Target, the bacterial YjcQ protein: MTNKEFILDSLIDDDEAFTQILEYFKLAAEIKISPLELKKMLNEMVEEGYLFINYAWKTERDEYPYSLTEKGRIAWNNIQNKNSNRNN

Starting minibinder: LSELYRALLGLSREELRRLIEELERIHRALSREMEAAIRRVEEAERAGRISAEEADRRKRRIRAIYGERKYPYKVKLMLARMALRA

Backbone model:
């Protein structure tokens, strides 16, 4: 599983802010990312149109959450379908 | 938490899929409850019963409460999805 795939997983069920996404990476010891690398990757995914920053609300830590765009949700679904079909 | 992931790796793919479906069902139900609570605050604001500032405070608290309630299911979901792809 790539770091981008893990970011999509973290956001498919709920909007999440940077600190919470980083905490999810720390829980998944098999997938490692530095805070700097995570921030860079989130910014790239926003620029690529997979995510946007949802300014409608802030978390308890005063961070704006990321949301999946429709393109991001489609990307997550494609990963799920590809994995379901990998067993040849 | 690595103990949880190792336990999930011990499940069959079918068991993992059933677990994911159950966790998704629980998580969705909690999200629907949260959204209903958010809508009630927004309705109170539109009706002038509370200020925009008070509405924002209540909505942030509701999201925090439900975030905490959803958290154990979200963690299991992410790890179960990882295990299914392993």
């Amino acid at each position: 599983m790539t770091n981008k795939e893990f970011i999509l997983d973290s956001l498919i069920d709920d909007d999440e802010a940077f600190t919470q996404i980083l905490e999810y990476f720390k829980l998944a010891a098999e997938i490692k990312i530095s805070p700097l690398e995570l921030k860079k990757m989130l910014n790239e995914m926003v620029e690529e149109g997979y995510l946007f920053i949802n300014y409608a609300w802030k978390t308890e830590r005063d961070e704006y959450p990321y949301s999946l765009t429709e393109k991001g949700r489609i990307a997550w679904n494609n990963i799920q379908n590809k994995n379901s079909n990998r067993n040849n | 938490l690595s103990e949880l992931y190792r336990a999930l790796l011990g499940l069959s793919r079918e068991e993992l899929r059933r677990l994911i479906e159950e966790l998704e069902r629980i998580h969705r139900a909690l999200s629907r409850e949260m959204e209903a609570a958010i809508r009630r605050v927004e309705e109170a604001e539109r009706a002038g019963r509370i200020s925009a500032e008070e509405a924002d405070r209540r909505k942030r608290r509701i999201r925090a409460i439900y975030g905490e309630r959803k958290y154990p299911y979200k963690v299991k979901l992410m790890l179960a999805r990882m295990a299914l792809r392993a």

All structures and changes in binding described here were computed, and none was measured.

## Variant 1: L77→E

L77→E was predicted to strongly destabilize the complex. The leucine, on binder helix 3, had only grazed target D13, and the glutamate put a negative charge beside that aspartate. Binder R81 also lost its salt bridge to D13 and its packing on target W76. Repulsion and the disturbed arginine may both have contributed. The starting design remained the baseline.

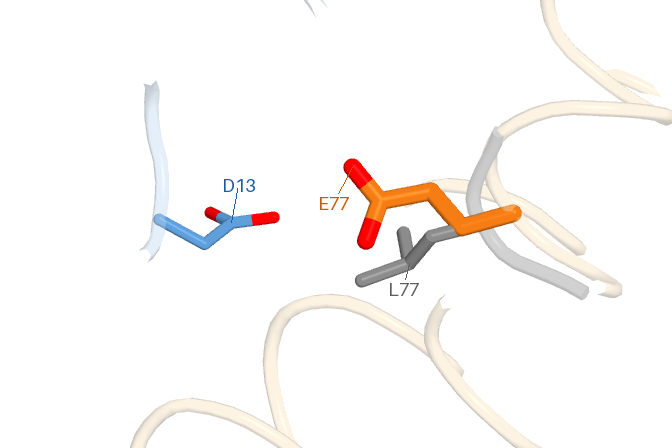
L77→E near target D13, with the old side chain in gray, the new one in orange and target residues in blue. Dashes in these pictures mark polar contacts in a single prediction; the discussion ignores those that don't recur across predictions.

## Variant 2: L1→K and R81→V

This pair brought a large loss in predicted affinity and was dropped. Binder L1 had rested on target L27, while R81 had paired with target D13 and lain against W76. Valine has neither arginine's charge nor its reach, but the variant could not be placed reliably on the target, and neither swap could be singled out.

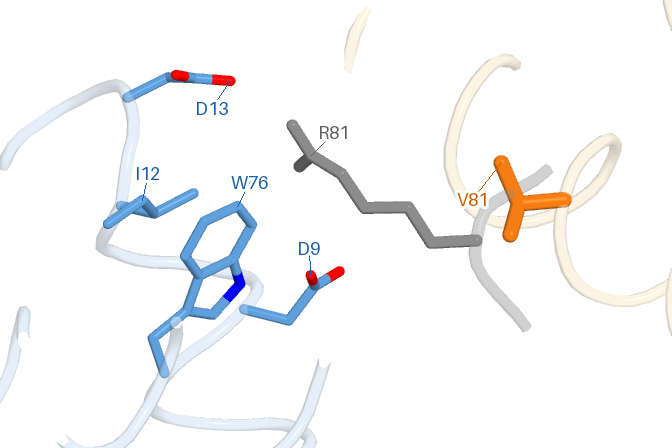
R81→V with target D9, I12, D13 and W76.

## Variant 3: L1→S and R85→L

With L1→S and R85→L, predicted affinity was higher than the baseline's. At the binder's N-terminus, packing on target L27 gave way to a hydrogen bond between the two backbones. On helix 3, L85 kept the arginine's packing on target M1 and N83 but gave up its salt bridge to D9 and hydrogen bond to Q80. Binder L79 also settled against target A28.

Nonpolar packing seemed sufficient at position 85, though the gain belonged to the pair. Both swaps entered the baseline.

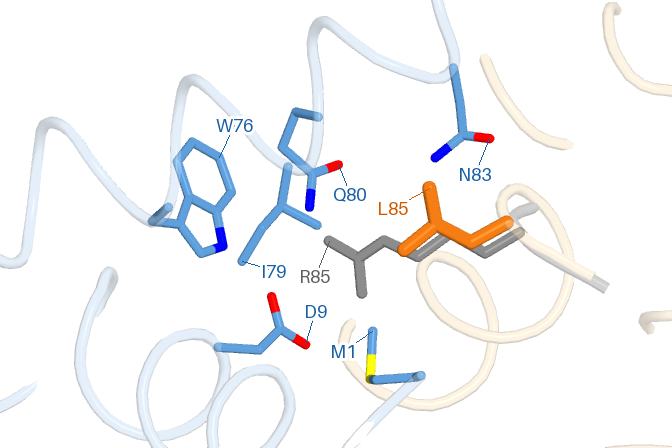
R85→L with target M1, D9, W76, I79, Q80 and N83.

## Variant 4: S2→D

The modelled effect of S2→D on target engagement was negligible. Serine and aspartate alike only brushed target A29 from binder helix 1, so the added charge probably had little to act on. The baseline kept its serine.

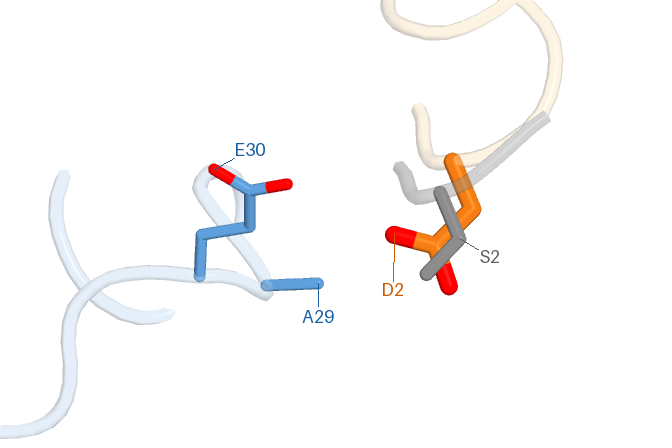
S2→D beside target A29 and E30.

## Variant 5: L77→Q and M82→E

Predicted binding deteriorated sharply after L77→Q and M82→E, and no dependable bound structure emerged. Binder L77 had made little contact, whereas M82 had nestled among target M1, F6, A28 and I31. Burying a carboxylate in such a nonpolar patch would be costly, but the glutamine's share of the loss was unknown. Neither swap was kept.

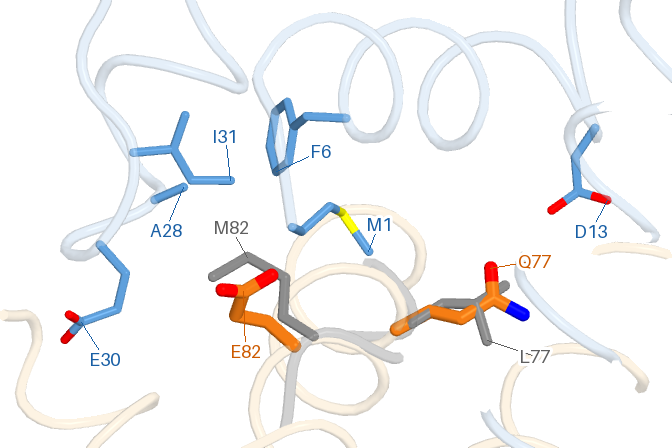
M82→E and L77→Q with target M1, F6, D13, A28, E30 and I31.

## Variant 6: R61→S

R61→S left predicted affinity essentially unchanged. The arginine on binder helix 3 had formed a salt bridge with target E60, and serine made no lasting contact in its place. The bridge was apparently worth little, as is common for ion pairs that compete with water. The baseline retained R61.

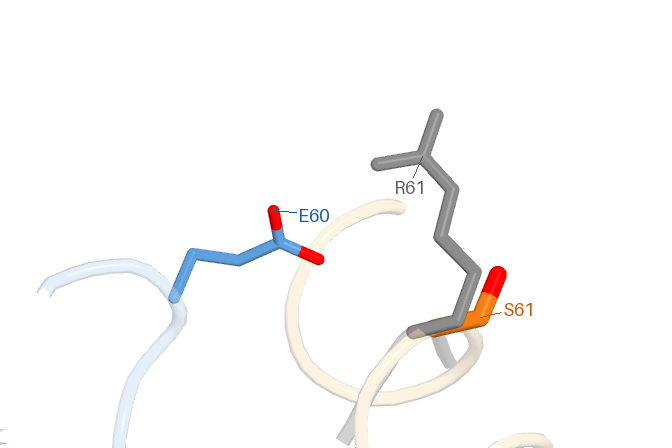
R61→S next to target E60.

## Variant 7: A64→L and R81→M

Together, A64→L and R81→M greatly destabilized the modelled complex, leaving the binder's position uncertain. Binder A64 had sat against target E60, where leucine might not fit. In this baseline, R81 bridged target D9 and D13 and packed on W76. Methionine offers length but cannot pair with acids, so lost charge was a possible cause, as with valine earlier. The pair was discarded.

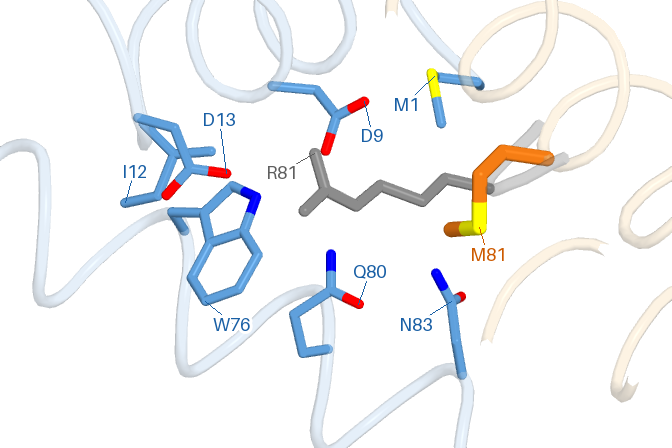
R81→M with target M1, D9, I12, D13, W76, Q80 and N83.

## Variant 8: H27→T and M82→Q

The variant carrying H27→T and M82→Q showed a loss in predicted affinity. H27, on binder helix 2, had packed on target D13 and hydrogen-bonded to D14. The shorter threonine held neither contact, although binder S31 picked up a bond to D14. Q82 still touched target M1 and F6 but no longer A28 or I31, and binder K74 lost its bond to the backbone of target S10. Either swap could have been responsible, and the baseline stood.

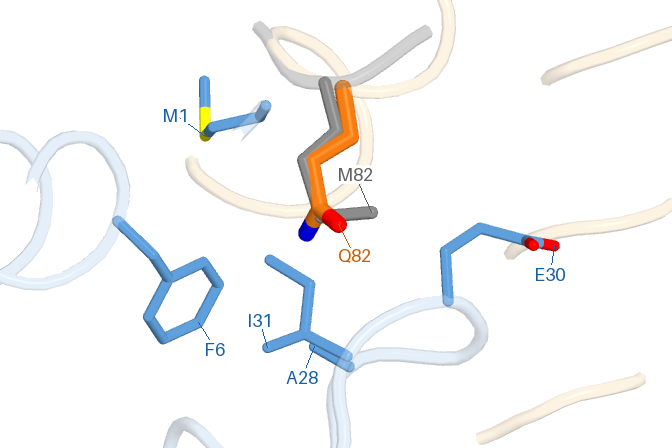
M82→Q with target M1, F6, A28, E30 and I31.

## Variant 9: Y5→F and M82→L

Computed affinity was lower with Y5→F and M82→L. On binder helix 1, removing the tyrosine's hydroxyl left the ring only skimming target E30, on which it had packed. L82 reached target M1 but not F6, A28 or I31. Methionine's flexible, unbranched chain may have suited this patch better than branched leucine did, though the swap at position 5 clouded that reading. Both were set aside.

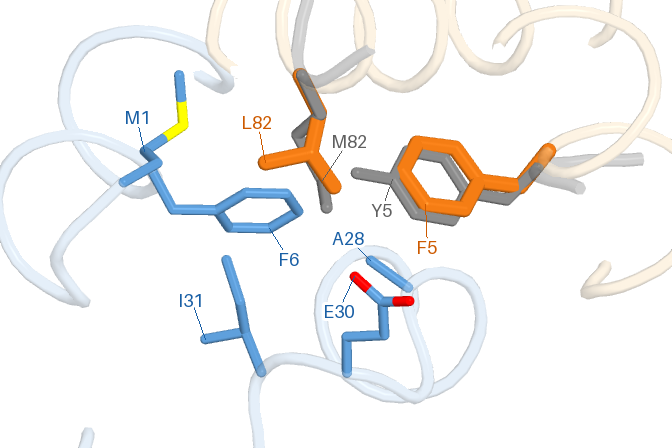
M82→L and Y5→F with target M1, F6, A28, E30 and I31.

## Variant 10: Y71→F and L77→F

Predicted target engagement was much reduced by Y71→F and L77→F, and no convincing binding arrangement was found. Binder Y71 had packed on target Y24 and L27, which phenylalanine could in principle also do. L77 had been marginal to the interface, yet every variant replacing it had fared badly. It may have supported the binder's own fold, but the contacts did not explain this result. The baseline was unchanged.

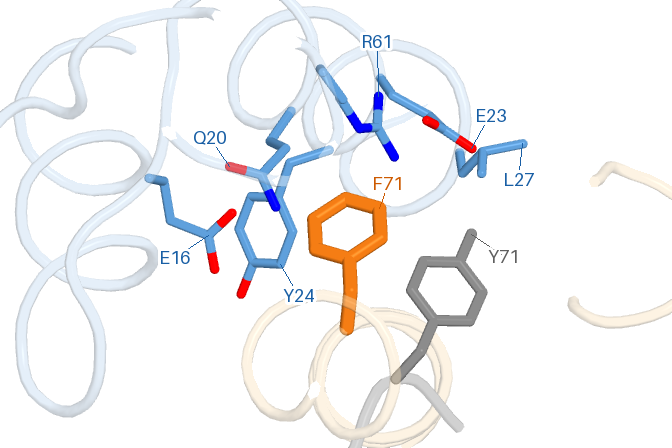
Y71→F with target E16, Q20, E23, Y24, L27 and R61.

## Variant 11: K70→Q

Modelled binding deteriorated substantially after K70→Q. The lysine on binder helix 3 had formed a salt bridge with target D14, which the neutral glutamine hardly reached. New packing of binder H27 on D14 did not compensate. Because this swap came alone, it offered good evidence that a positive charge suited this acidic loop, in contrast to the dispensable one at position 61. K70 stayed.

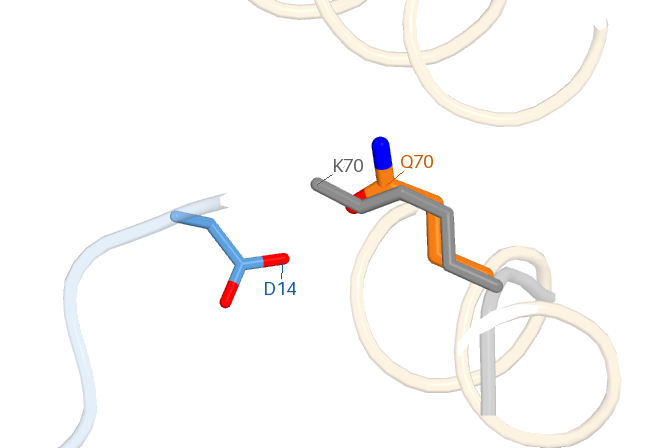
K70→Q beside target D14.

## Variant 12: S2→V and M78→V

S2→V with M78→V lowered predicted affinity by a wide margin. Binder position 2 remained in only glancing contact with target A29. M78 had spanned target F6, S10 and Y24, whereas valine reached F6 alone. Valine is short and also a poor helix former, which made position 78 the likelier source of the loss, although it was not tested separately. Neither swap was carried forward.

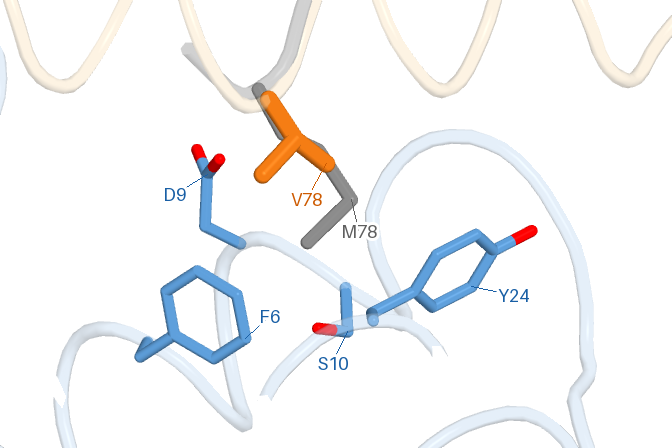
M78→V with target F6, D9, S10 and Y24.

## Variant 13: G67→F

G67→F was predicted to stabilize the complex. The glycine on binder helix 3 had made no sustained contact, and the new ring packed on target Q20 and Y24. Binder M78 also gained contact with target D9. The phenylalanine probably covered surface that had gone unused, and replacing glycine may have steadied the helix as well. This variant became the baseline.

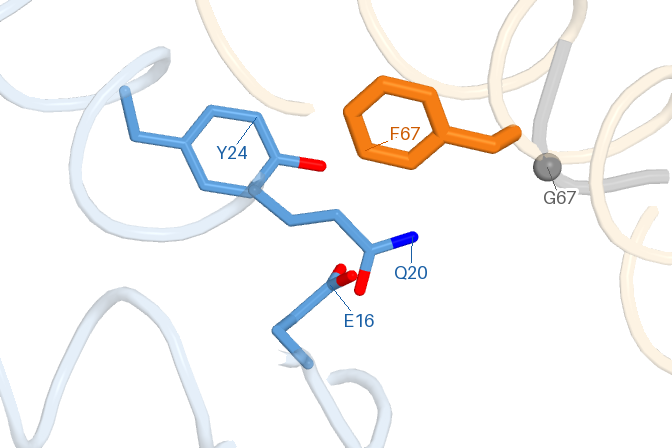
G67→F with target E16, Q20 and Y24.

## Variant 14: M78→L

M78→L produced no appreciable change in predicted affinity. Leucine lost the methionine's contact with target S10 but preserved those with F6, D9 and Y24. Alongside the valine variant, this suggested that binder position 78 needed a nonpolar chain long enough to reach both aromatic rings, with no special need for sulfur. M78 remained in the baseline.

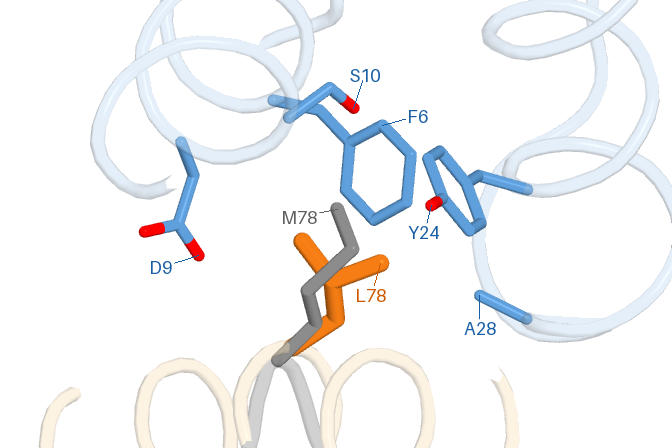
M78→L with target F6, D9, S10, Y24 and A28.

## Variant 15: F67→Y

With F67→Y, computed affinity was similar to the baseline's. The binder's tyrosine still packed on target Q20, though no longer on Y24, and its hydroxyl gained no hydrogen bond. Either aromatic ring appeared to serve here, and F67 was retained.

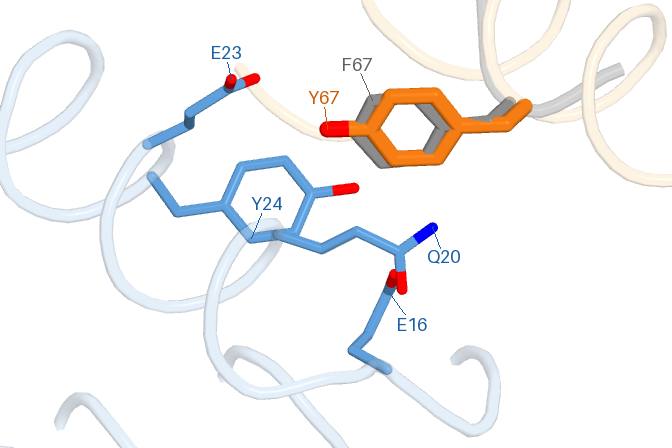
F67→Y with target E16, Q20, E23 and Y24.

## Variant 16: R60→M and V75→G

Predicted target engagement improved with R60→M and V75→G, both on binder helix 3. R60 had bonded to the backbone of target T59 and formed a salt bridge with D62, but it also lay against the positively charged K58. Methionine exchanged all of this for packing on target E60. G75 largely gave up the valine's contacts with target Y24 and L27.

Nearby, binder Y71 gained a hydrogen bond to the backbone of target E23. Binder K74 shifted away from target D9 and D13 to form salt bridges with D14 and E16. Relief of repulsion, or room for the helix to resettle, could have explained the gain. Both swaps joined the baseline.

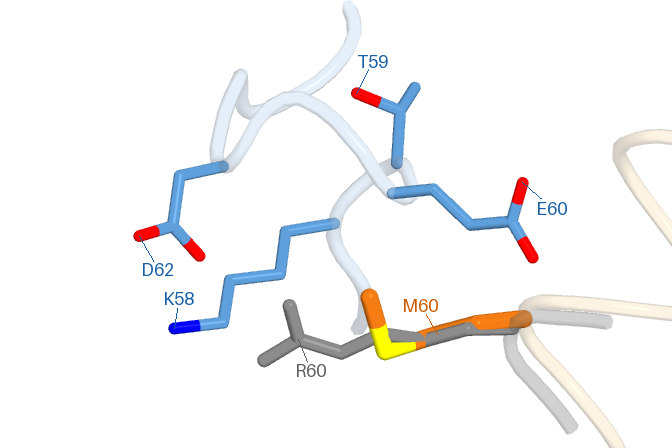
R60→M with target K58, T59, E60 and D62.

## Variant 17: M60→S and L84→I

Predicted binding deteriorated after M60→S and L84→I. Binder S60 traded packing on target E60 for a hydrogen bond to the backbone of K58, and I84 lost the leucine's contact with target N83. Binder K74 swung back toward target D9 and D13, giving up its bridges to D14 and E16. Since G75 was still present, glycine alone apparently did not secure that arrangement. The pair was rejected.

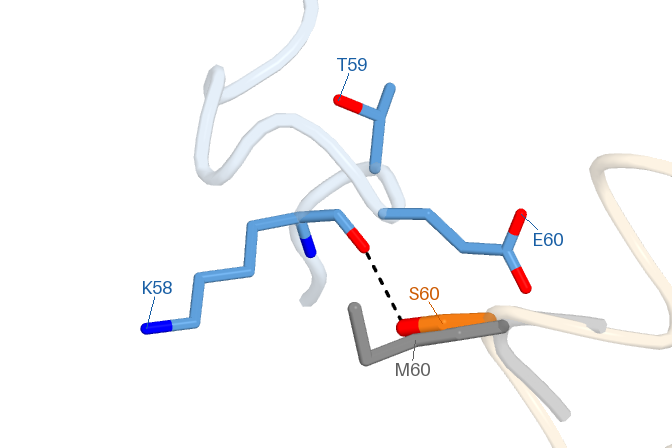
M60→S with target K58, T59 and E60.

## Variant 18: K74→V and L85→M

K74→V with L85→M cut predicted affinity steeply. Binder K74 had bonded to the backbone of target S10, packed on S10 and Y24, and paired with D14 and E16. Valine kept only the Y24 contact. M85 preserved packing on target I79 and N83 and added M1, while losing a backbone hydrogen bond to R86. Removing the lysine was the more plausible cause, though it was not isolated. The baseline held.

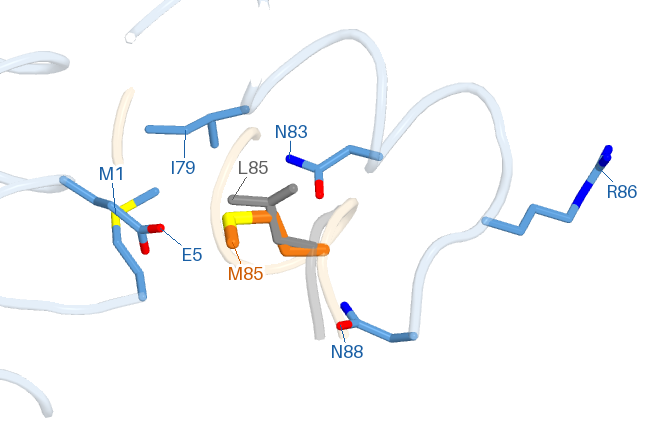
L85→M with target M1, E5, I79, N83, R86 and N88.

## The final design

The best design was variant 16, which carried L1→S, R60→M, G67→F, V75→G and R85→L. It was predicted to bind far better than the starting design, with a confidently modelled interface.

Final sequence: SSELYRALLGLSREELRRLIEELERIHRALSREMEAAIRRVEEAERAGRISAEEADRRKMRIRAIYFERKYPYKGKLMLARMALLA

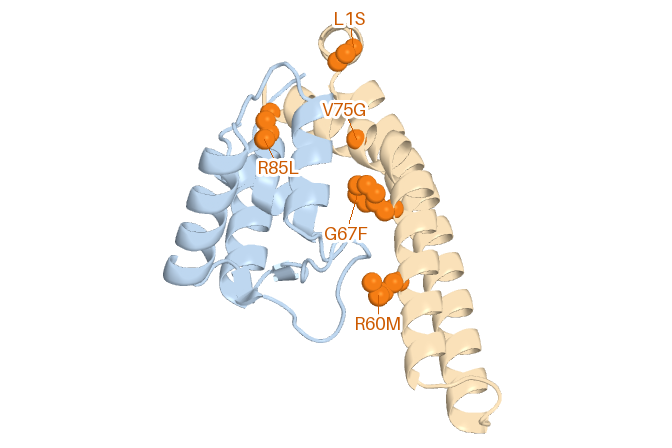
The whole final complex, with the target in pale blue, the binder in pale orange and side chains that differ from the start as orange spheres.

## What the target wants from a binder

The predictions favored a binder whose helix 3 set positive charges against the target's acidic D9, D13, D14 and E16. The evidence was clearest for binder K70, while paired swaps pointed to K74 and R81. Binder H27 added a hydrogen bond to the same region.

They also favored nonpolar bulk beside those charges: an aromatic ring at binder position 67 near target Q20 and Y24, and methionine or leucine at 78 spanning target F6 and Y24. Binder Y71 on target Y24 and L27, M82 on target M1 and I31, and L85 on target I79 and N83 extended this surface, though none was varied alone. Binder S1 with L85, and M60 with G75, were supported only as pairs. Positions 2 and 61 tolerated the single swaps tried.

The predictions argued against an acid at binder position 77 beside target D13, and against neutralizing K70. More tentatively, they disfavored other replacements of L77 or M82, a short side chain at 78, and loss of the charge at 74 or 81.